User: The target is DNA-directed RNA polymerase II subunit RPB4, from Ecdysozoa.

Target sequence: MVLEFENAETLLISEVHMLLEHRKDQNESAEDEQEFSDVFMKTLTYTDRFRKFKNKETISAVRNLLMQTKKLHKFELAAIANLCPETTEEAKSLIPSLEGRFEDEELQAILDDIQTKRSIQY

Starting nanobody, numbered sequentially: QVQLVESGGGLVQPRGSLRLSCAASGFSLNLYLMSWYRQAPGKEREMVSTIIPALGLTNYSDSVKGRFTISRDNAKNTVYLHMNSLKPEDTAVYYCNAFSLTDDPWGQGTQVTVSS

The predicted pose of the binder on its target:
Amino acid sequence: MVLEFENAETLLISEVHMLLEHRKDQNESAEDEQEFSDVFMKTLTYTDRFRKFKNKETISAVRNLLMQTKKLHKFELAAIANLCPETTEEAKSLIPSLEGRFEDEELQAILDDIQTKRSIQY
Amino acid sequence: QVQLVESGGGLVQPRGSLRLSCAASGFSLNLYLMSWYRQAPGKEREMVSTIIPALGLTNYSDSVKGRFTISRDNAKNTVYLHMNSLKPEDTAVYYCNAFSLTDDPWGQGTQVTVSS
Repeated sequence: MVLEFENAETLLISEVHMLLEHRKDQNESAEDEQEFSDVFMKTLTYTDRFRKFKNKETISAVRNLLMQTKKLHKFELAAIANLCPETTEEAKSLIPSLEGRFEDEELQAILDDIQTKRSIQY
Repeated sequence: QVQLVESGGGLVQPRGSLRLSCAASGFSLNLYLMSWYRQAPGKEREMVSTIIPALGLTNYSDSVKGRFTISRDNAKNTVYLHMNSLKPEDTAVYYCNAFSLTDDPWGQGTQVTVSS
């Protein structure tokens, strides 16, 4: 049961926000004008507030970087991308399943690359 | 290969009902925004309904609100459009679209004709 959840496909907060923005753009392209529901707007605001990546190119680059790591379960990929820990100690504290599966230098290099991508996205 | 195949279109009488299916292959619905569009002869394609399956978040155009329901079956990787109280104005080719970071595929369309 737990292993099944470890392999589930998971959206990043930044990806959810991008999908919601695209949904809004569909209305602007359509002849129908309609107000979005409270749930939609609250979700858009929440994901905007907590997203760590602002543009599609950065989101893709981060997902590709983490996917290439191969040792990450999909939920670990999402947790790292959503939380953006700065150190291996922080990462393992937030995501205990990483313990014992990575060399500290290997994991730190991944975390540093994500921070670089964050800093240059604007 | 990412593909979408619509089915379930046909001829139906006014006030009748129909269920369209959009079967997805090559990707998980949970990563996408799924949309139904329609295009009547001589008109531009218009959005009908959307769902973000991971959130269960649905939307409808004003023209179909209260009559159409979008749903999904994750086990079959399929999205449905349940159309009730059909009107002649609903006559169109209905298209399924999936949107993500990486792609924006469309299905081939399925014809719905509402006439007495």

Reply: Every structure and binding outcome here is a prediction from modelling, not a measurement.

User: What do the nanobody mutations N59W and S100I do?

Reply: They are predicted to boost binding, and this candidate becomes the baseline. In CDR2, W59 gives up asparagine's hydrogen bond to target R23 but still rests against it and reaches target F40. In CDR3, I100 gains a backbone hydrogen bond to target K56. The added aromatic packing plausibly helps, though either mutation could be responsible.

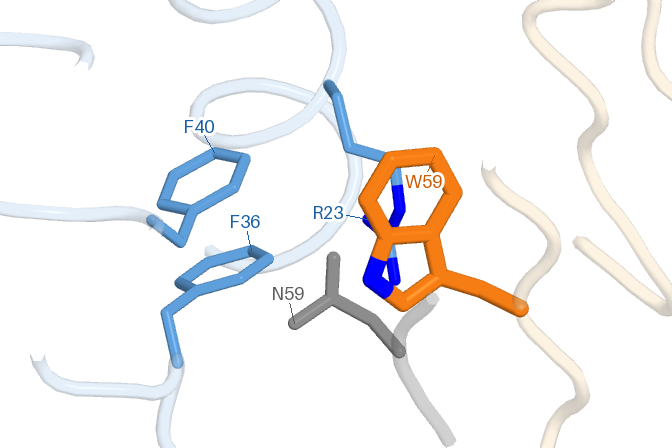
N59W beside target R23, F36 and F40, with the old side chain gray, the new one orange and target residues blue. Throughout, dashed lines are the polar contacts of just the one model drawn; the text follows the consensus of the predictions, so the two can differ.

User: What about S28T, N30I and W59N?

Reply: Predicted affinity falls sharply, and no reliable binding arrangement emerges. CDR1 positions 28 and 30 had no consistent contacts, so suspicion falls on removing the tryptophan from target R23 and F40.

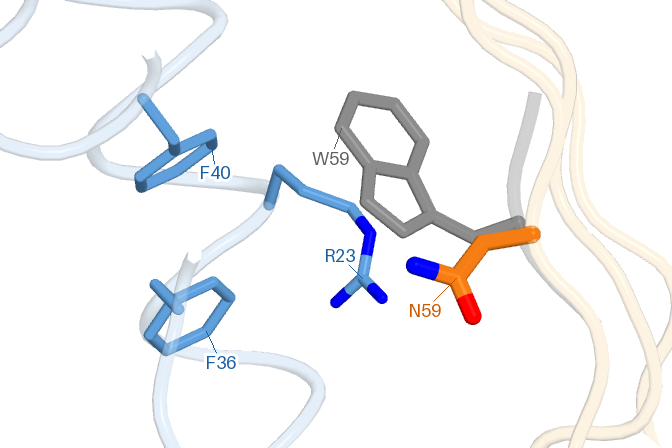
W59N near target R23, F36 and F40.

User: And W59N with D103G?

Reply: The calculation strongly disfavors the pair. N59 regains its hydrogen bond to target R23 but loses F40, and binder L33 leaves target L19. Position 103 grazes target K56 either way. The hydrogen bond seems a poor substitute for the ring, although glycine could also loosen CDR3.

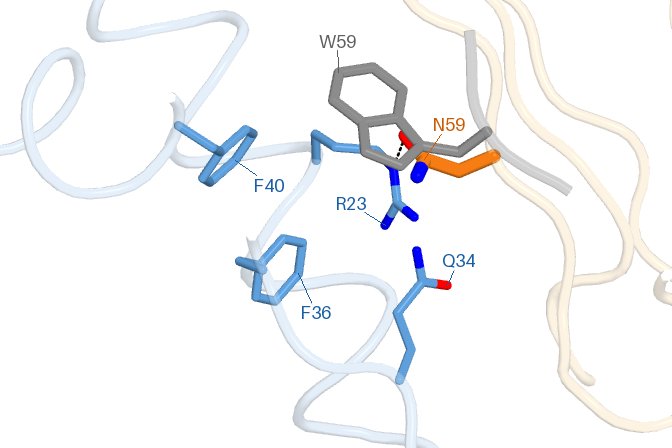
W59N with target R23, Q34, F36 and F40.

User: Suppose N30I, W59N and F99L are combined?

Reply: The modelled interaction gets much weaker, with no dependable placement. Two aromatic rings go at once: W59, and the CDR3 residue F99, which lay against target M18, L19 and H22. Their effects cannot be separated here.

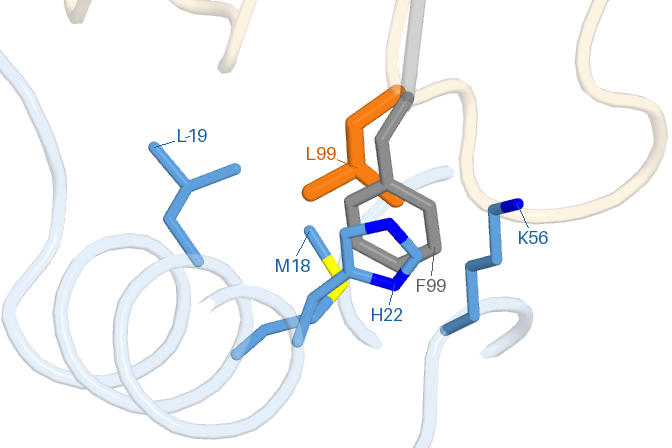
F99L overlaid on the baseline pose, near target M18, L19, H22 and K56.

User: How does T102L fare?

Reply: Predicted affinity is essentially unchanged, so T102 stays. Leucine packs against target K56, E57 and S60, where threonine only brushed K56 and S60, but binder Y60 loses its backbone hydrogen bond to target Q34. Hydrophobic bulk may gain little on such a polar patch.

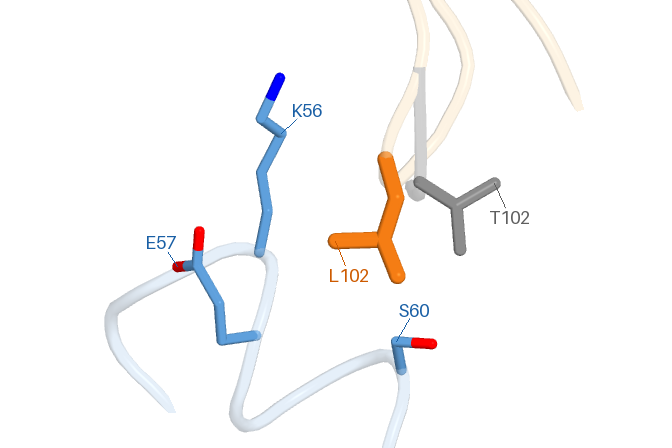
T102L beside target K56, E57 and S60.

User: What happens with L33W?

Reply: It is predicted to diminish binding severely, and the model cannot settle on a complex. L33, in CDR1, nestles among target L19, H22 and R23, a space probably too tight for tryptophan.

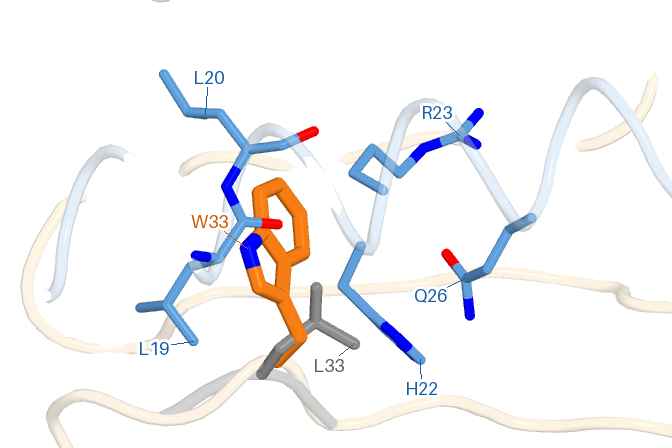
L33W overlaid on the baseline pose, among target L19, L20, H22, R23 and Q26.

User: And D103A?

Reply: The calculation favors it, making this the new baseline. Aspartate only skimmed target K56, and alanine has no lasting contact. Elsewhere, binder L31 reaches target R63, T102 meets target E57, and D62 hydrogen-bonds to target Q34. The benefit looks indirect, perhaps from CDR3 settling differently.

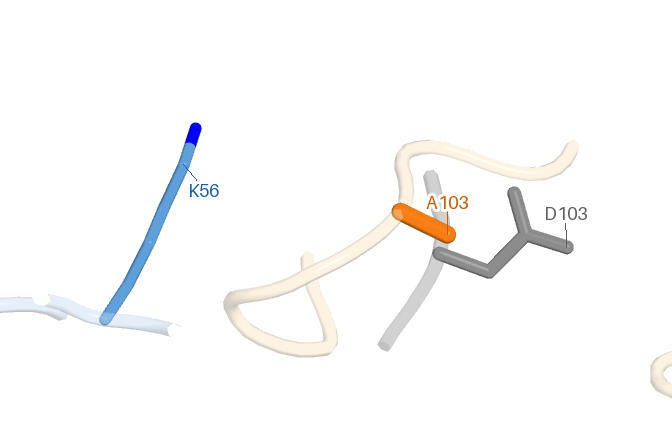
D103A near target K56.

User: What does A54I do?

Reply: Predicted affinity falls. Both side chains touch target L11, but the neighbouring binder L55 now loses target L11 and V16, and binder L31 loses target R63. Isoleucine branches close to the backbone and may push CDR2 out of place.

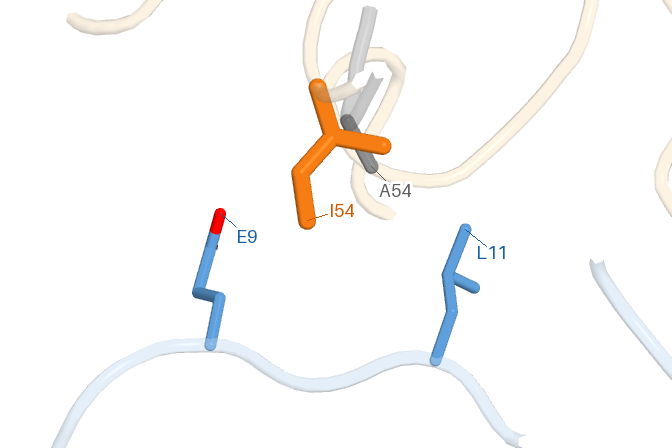
A54I beside target E9 and L11.

User: How about L31R?

Reply: This mutation is heavily disfavored by the calculation, and the binder's placement becomes uncertain. L31 lay against target L11 and R63. Arginine would plausibly suit neither, bringing charge to a hydrophobic side chain and repelling the other arginine.

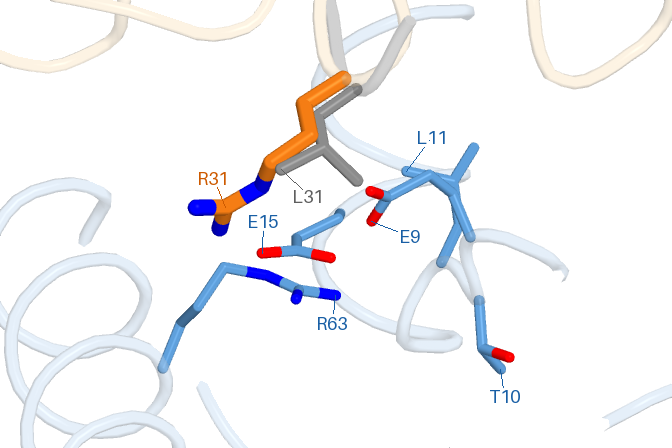
L31R overlaid on the baseline pose, near target E9, T10, L11, E15 and R63.

User: What comes of F99I with L101E?

Reply: Predicted affinity drops steeply, without a trustworthy complex to inspect. Binder L101 covered target M18 and I59, where a partly buried glutamate would probably be costly. Removing the F99 ring from target M18, L19 and H22 may add to the loss.

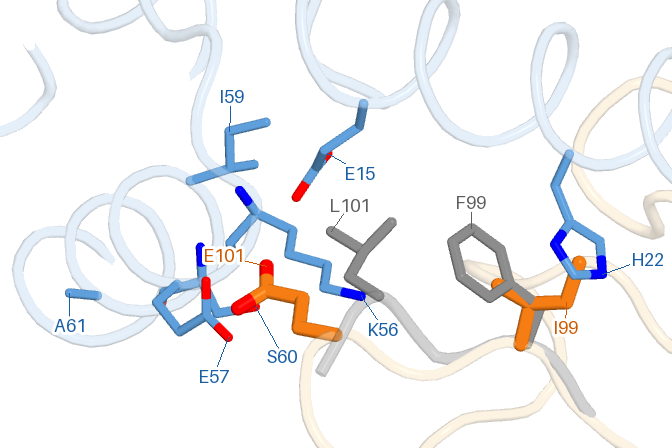
F99I and L101E overlaid on the baseline pose, with target E15, H22, K56, E57, I59, S60 and A61.

User: And I52Y with L55M?

Reply: The modelled interaction becomes far weaker, and no convincing arrangement is found. In CDR2, I52 touched target L19, while L55 touched target L11 and V16. Tyrosine may overfill this hydrophobic patch, but methionine could share the blame.

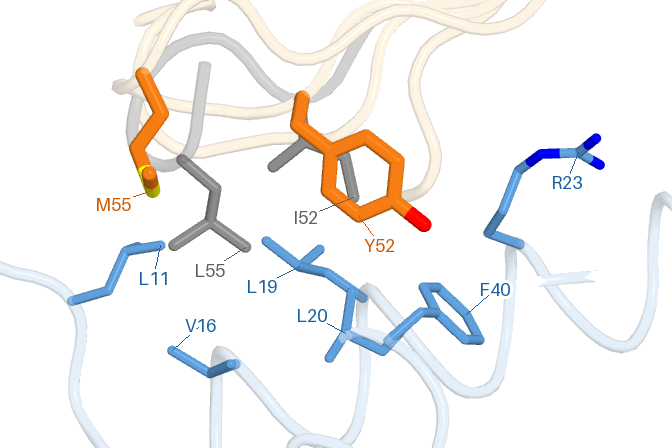
I52Y and L55M overlaid on the baseline pose, with target L11, V16, L19, L20, R23 and F40.

User: What about L31F, Y32G and L101Y?

Reply: Predicted affinity rises, and all three enter the baseline. F31 keeps target L11 and R63 and adds E9. Y101 keeps target M18 and I59, extends to S60 and R63, and hydrogen-bonds to E15. Y32 had made only glancing contact. Tyrosine seems well suited to a hydrophobic patch with a polar rim, though no mutation can be credited alone.

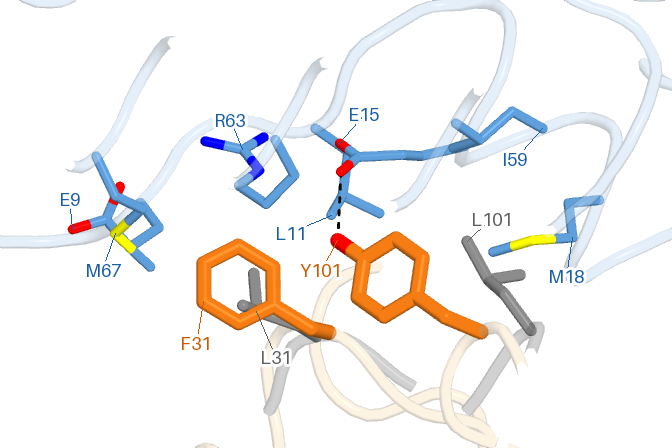
L101Y and L31F with target E9, L11, E15, M18, I59, R63 and M67.

User: What does F99L do by itself?

Reply: It is predicted to diminish binding greatly. Leucine keeps target L19 and H22 and picks up R23, but lets go of M18 and K56. The binder shifts, and its S35 loses a hydrogen bond to target Q26. The phenylalanine ring apparently holds the interface in register.

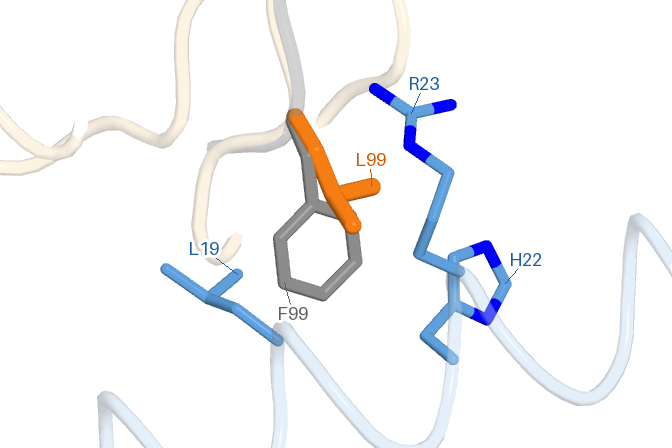
F99L near target L19, H22 and R23, with the old binder overlaid on the new pose.

User: And F31I, F99L and Y101L together?

Reply: The calculation disfavors them by a wide margin. The binder docks differently: I31 moves to target E6 and A8, L99 again misses target M18, and L101 cannot make tyrosine's hydrogen bond to target E15. F99L alone could account for much of the loss.

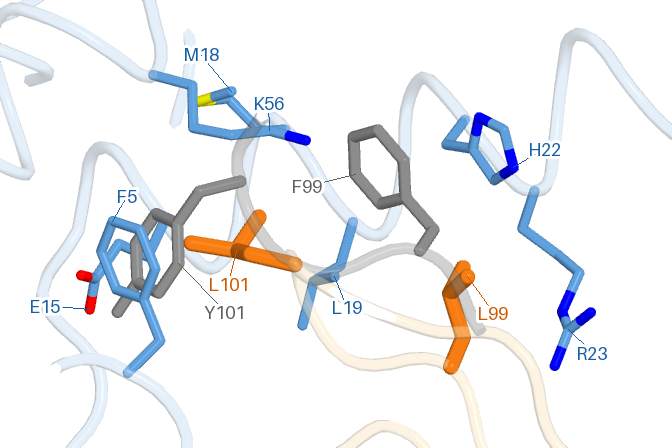
Y101L and F99L with target F5, E15, M18, L19, H22, R23 and K56.

User: How do S35V and F99S fare?

Reply: The modelled interaction gets weaker. Valine lacks the hydroxyl that bonded to target Q26, and binder Y37 loses its bond there too. S99 hydrogen-bonds to target H22 but abandons M18, L19 and K56. That new bond may soften the loss, though the contacts do not clearly explain why this costs less than F99L.

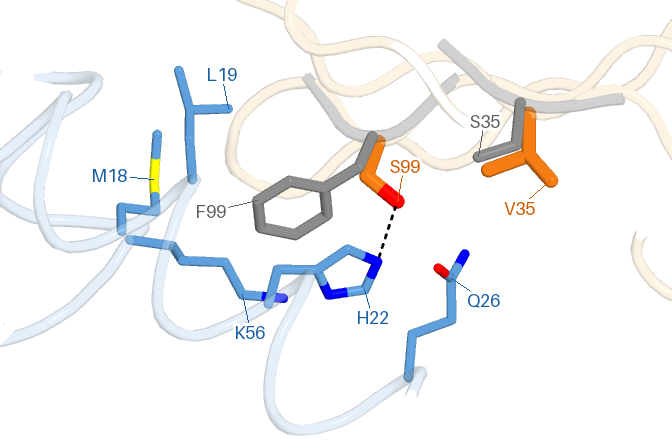
F99S and S35V with target M18, L19, H22, Q26 and K56.

User: What about A54L?

Reply: The modelled interaction stays about level, so alanine is kept. Leucine adds target E9 and T10 to the L11 contact, while binder F31 loses L11, which looks like an even trade. Leucine may fit more easily than isoleucine did, although the baselines differ.

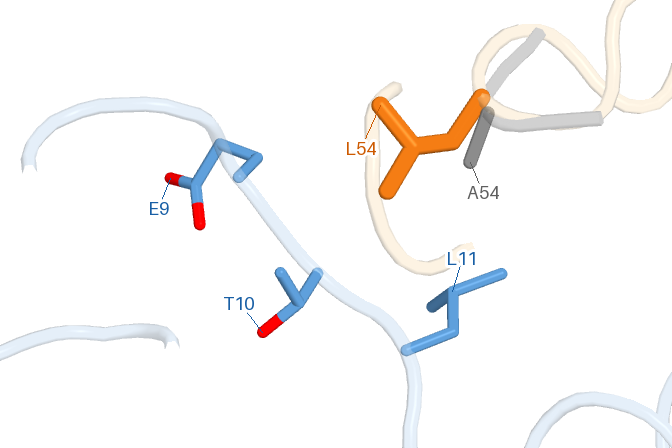
A54L beside target E9, T10 and L11.

User: And L33Q with Y101N?

Reply: Predicted affinity falls a long way. The binder shifts, with Q33 holding target H22 and R23 but losing L19. N101 retains only target M18 and S60, and the hydrogen bond to E15 disappears. Both amides probably cover the hydrophobic surface poorly.

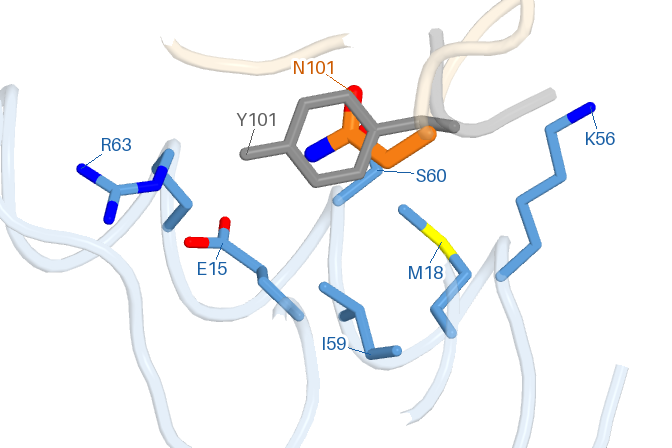
Y101N with target E15, M18, K56, I59, S60 and R63.

User: Which design comes out best?

Reply: The candidate carrying L31F, Y32G, N59W, S100I, L101Y and D103A. It is predicted to bind far better than the start, with a confidently modelled interface.

Its sequence: QVQLVESGGGLVQPRGSLRLSCAASGFSLNFGLMSWYRQAPGKEREMVSTIIPALGLTWYSDSVKGRFTISRDNAKNTVYLHMNSLKPEDTAVYYCNAFIYTADPWGQGTQVTVSS

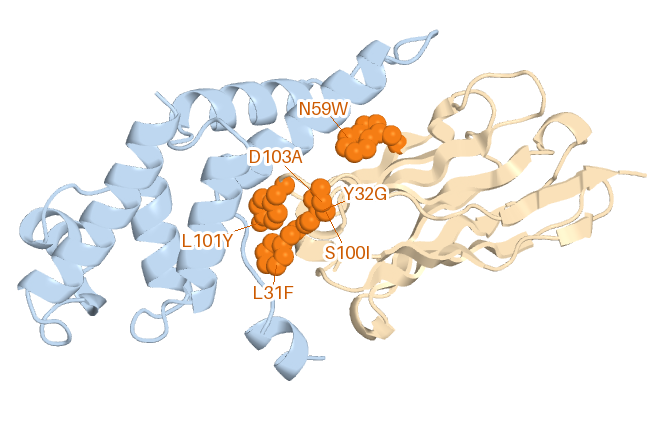
The whole final complex, with the target pale blue, the binder pale orange and side chains that differ from the start as orange spheres.

User: What does this target want from a binder?

Reply: The predictions favor aromatic rings around a snug aliphatic centre. F99, over target M18, L19 and H22, has the most direct support. W59 against target R23, F36 and F40, Y101 between target E15 and I59, and F31 by target L11 and R63 were also favored, though only alongside other mutations.

Binder L33, I52 and L55 cover target L19 and V16, while the polar S35, Y37 and T50 hydrogen-bond to target Q26. Alanine suffices at binder position 54 and is preferred to aspartate at 103, and leucine at 102 adds no predicted benefit.

The calculation argues against tryptophan at 33, arginine at 31, isoleucine at 54 and replacing F99. Less certainly, it disfavors asparagine at 59, tyrosine at 52, and glutamate or asparagine at 101.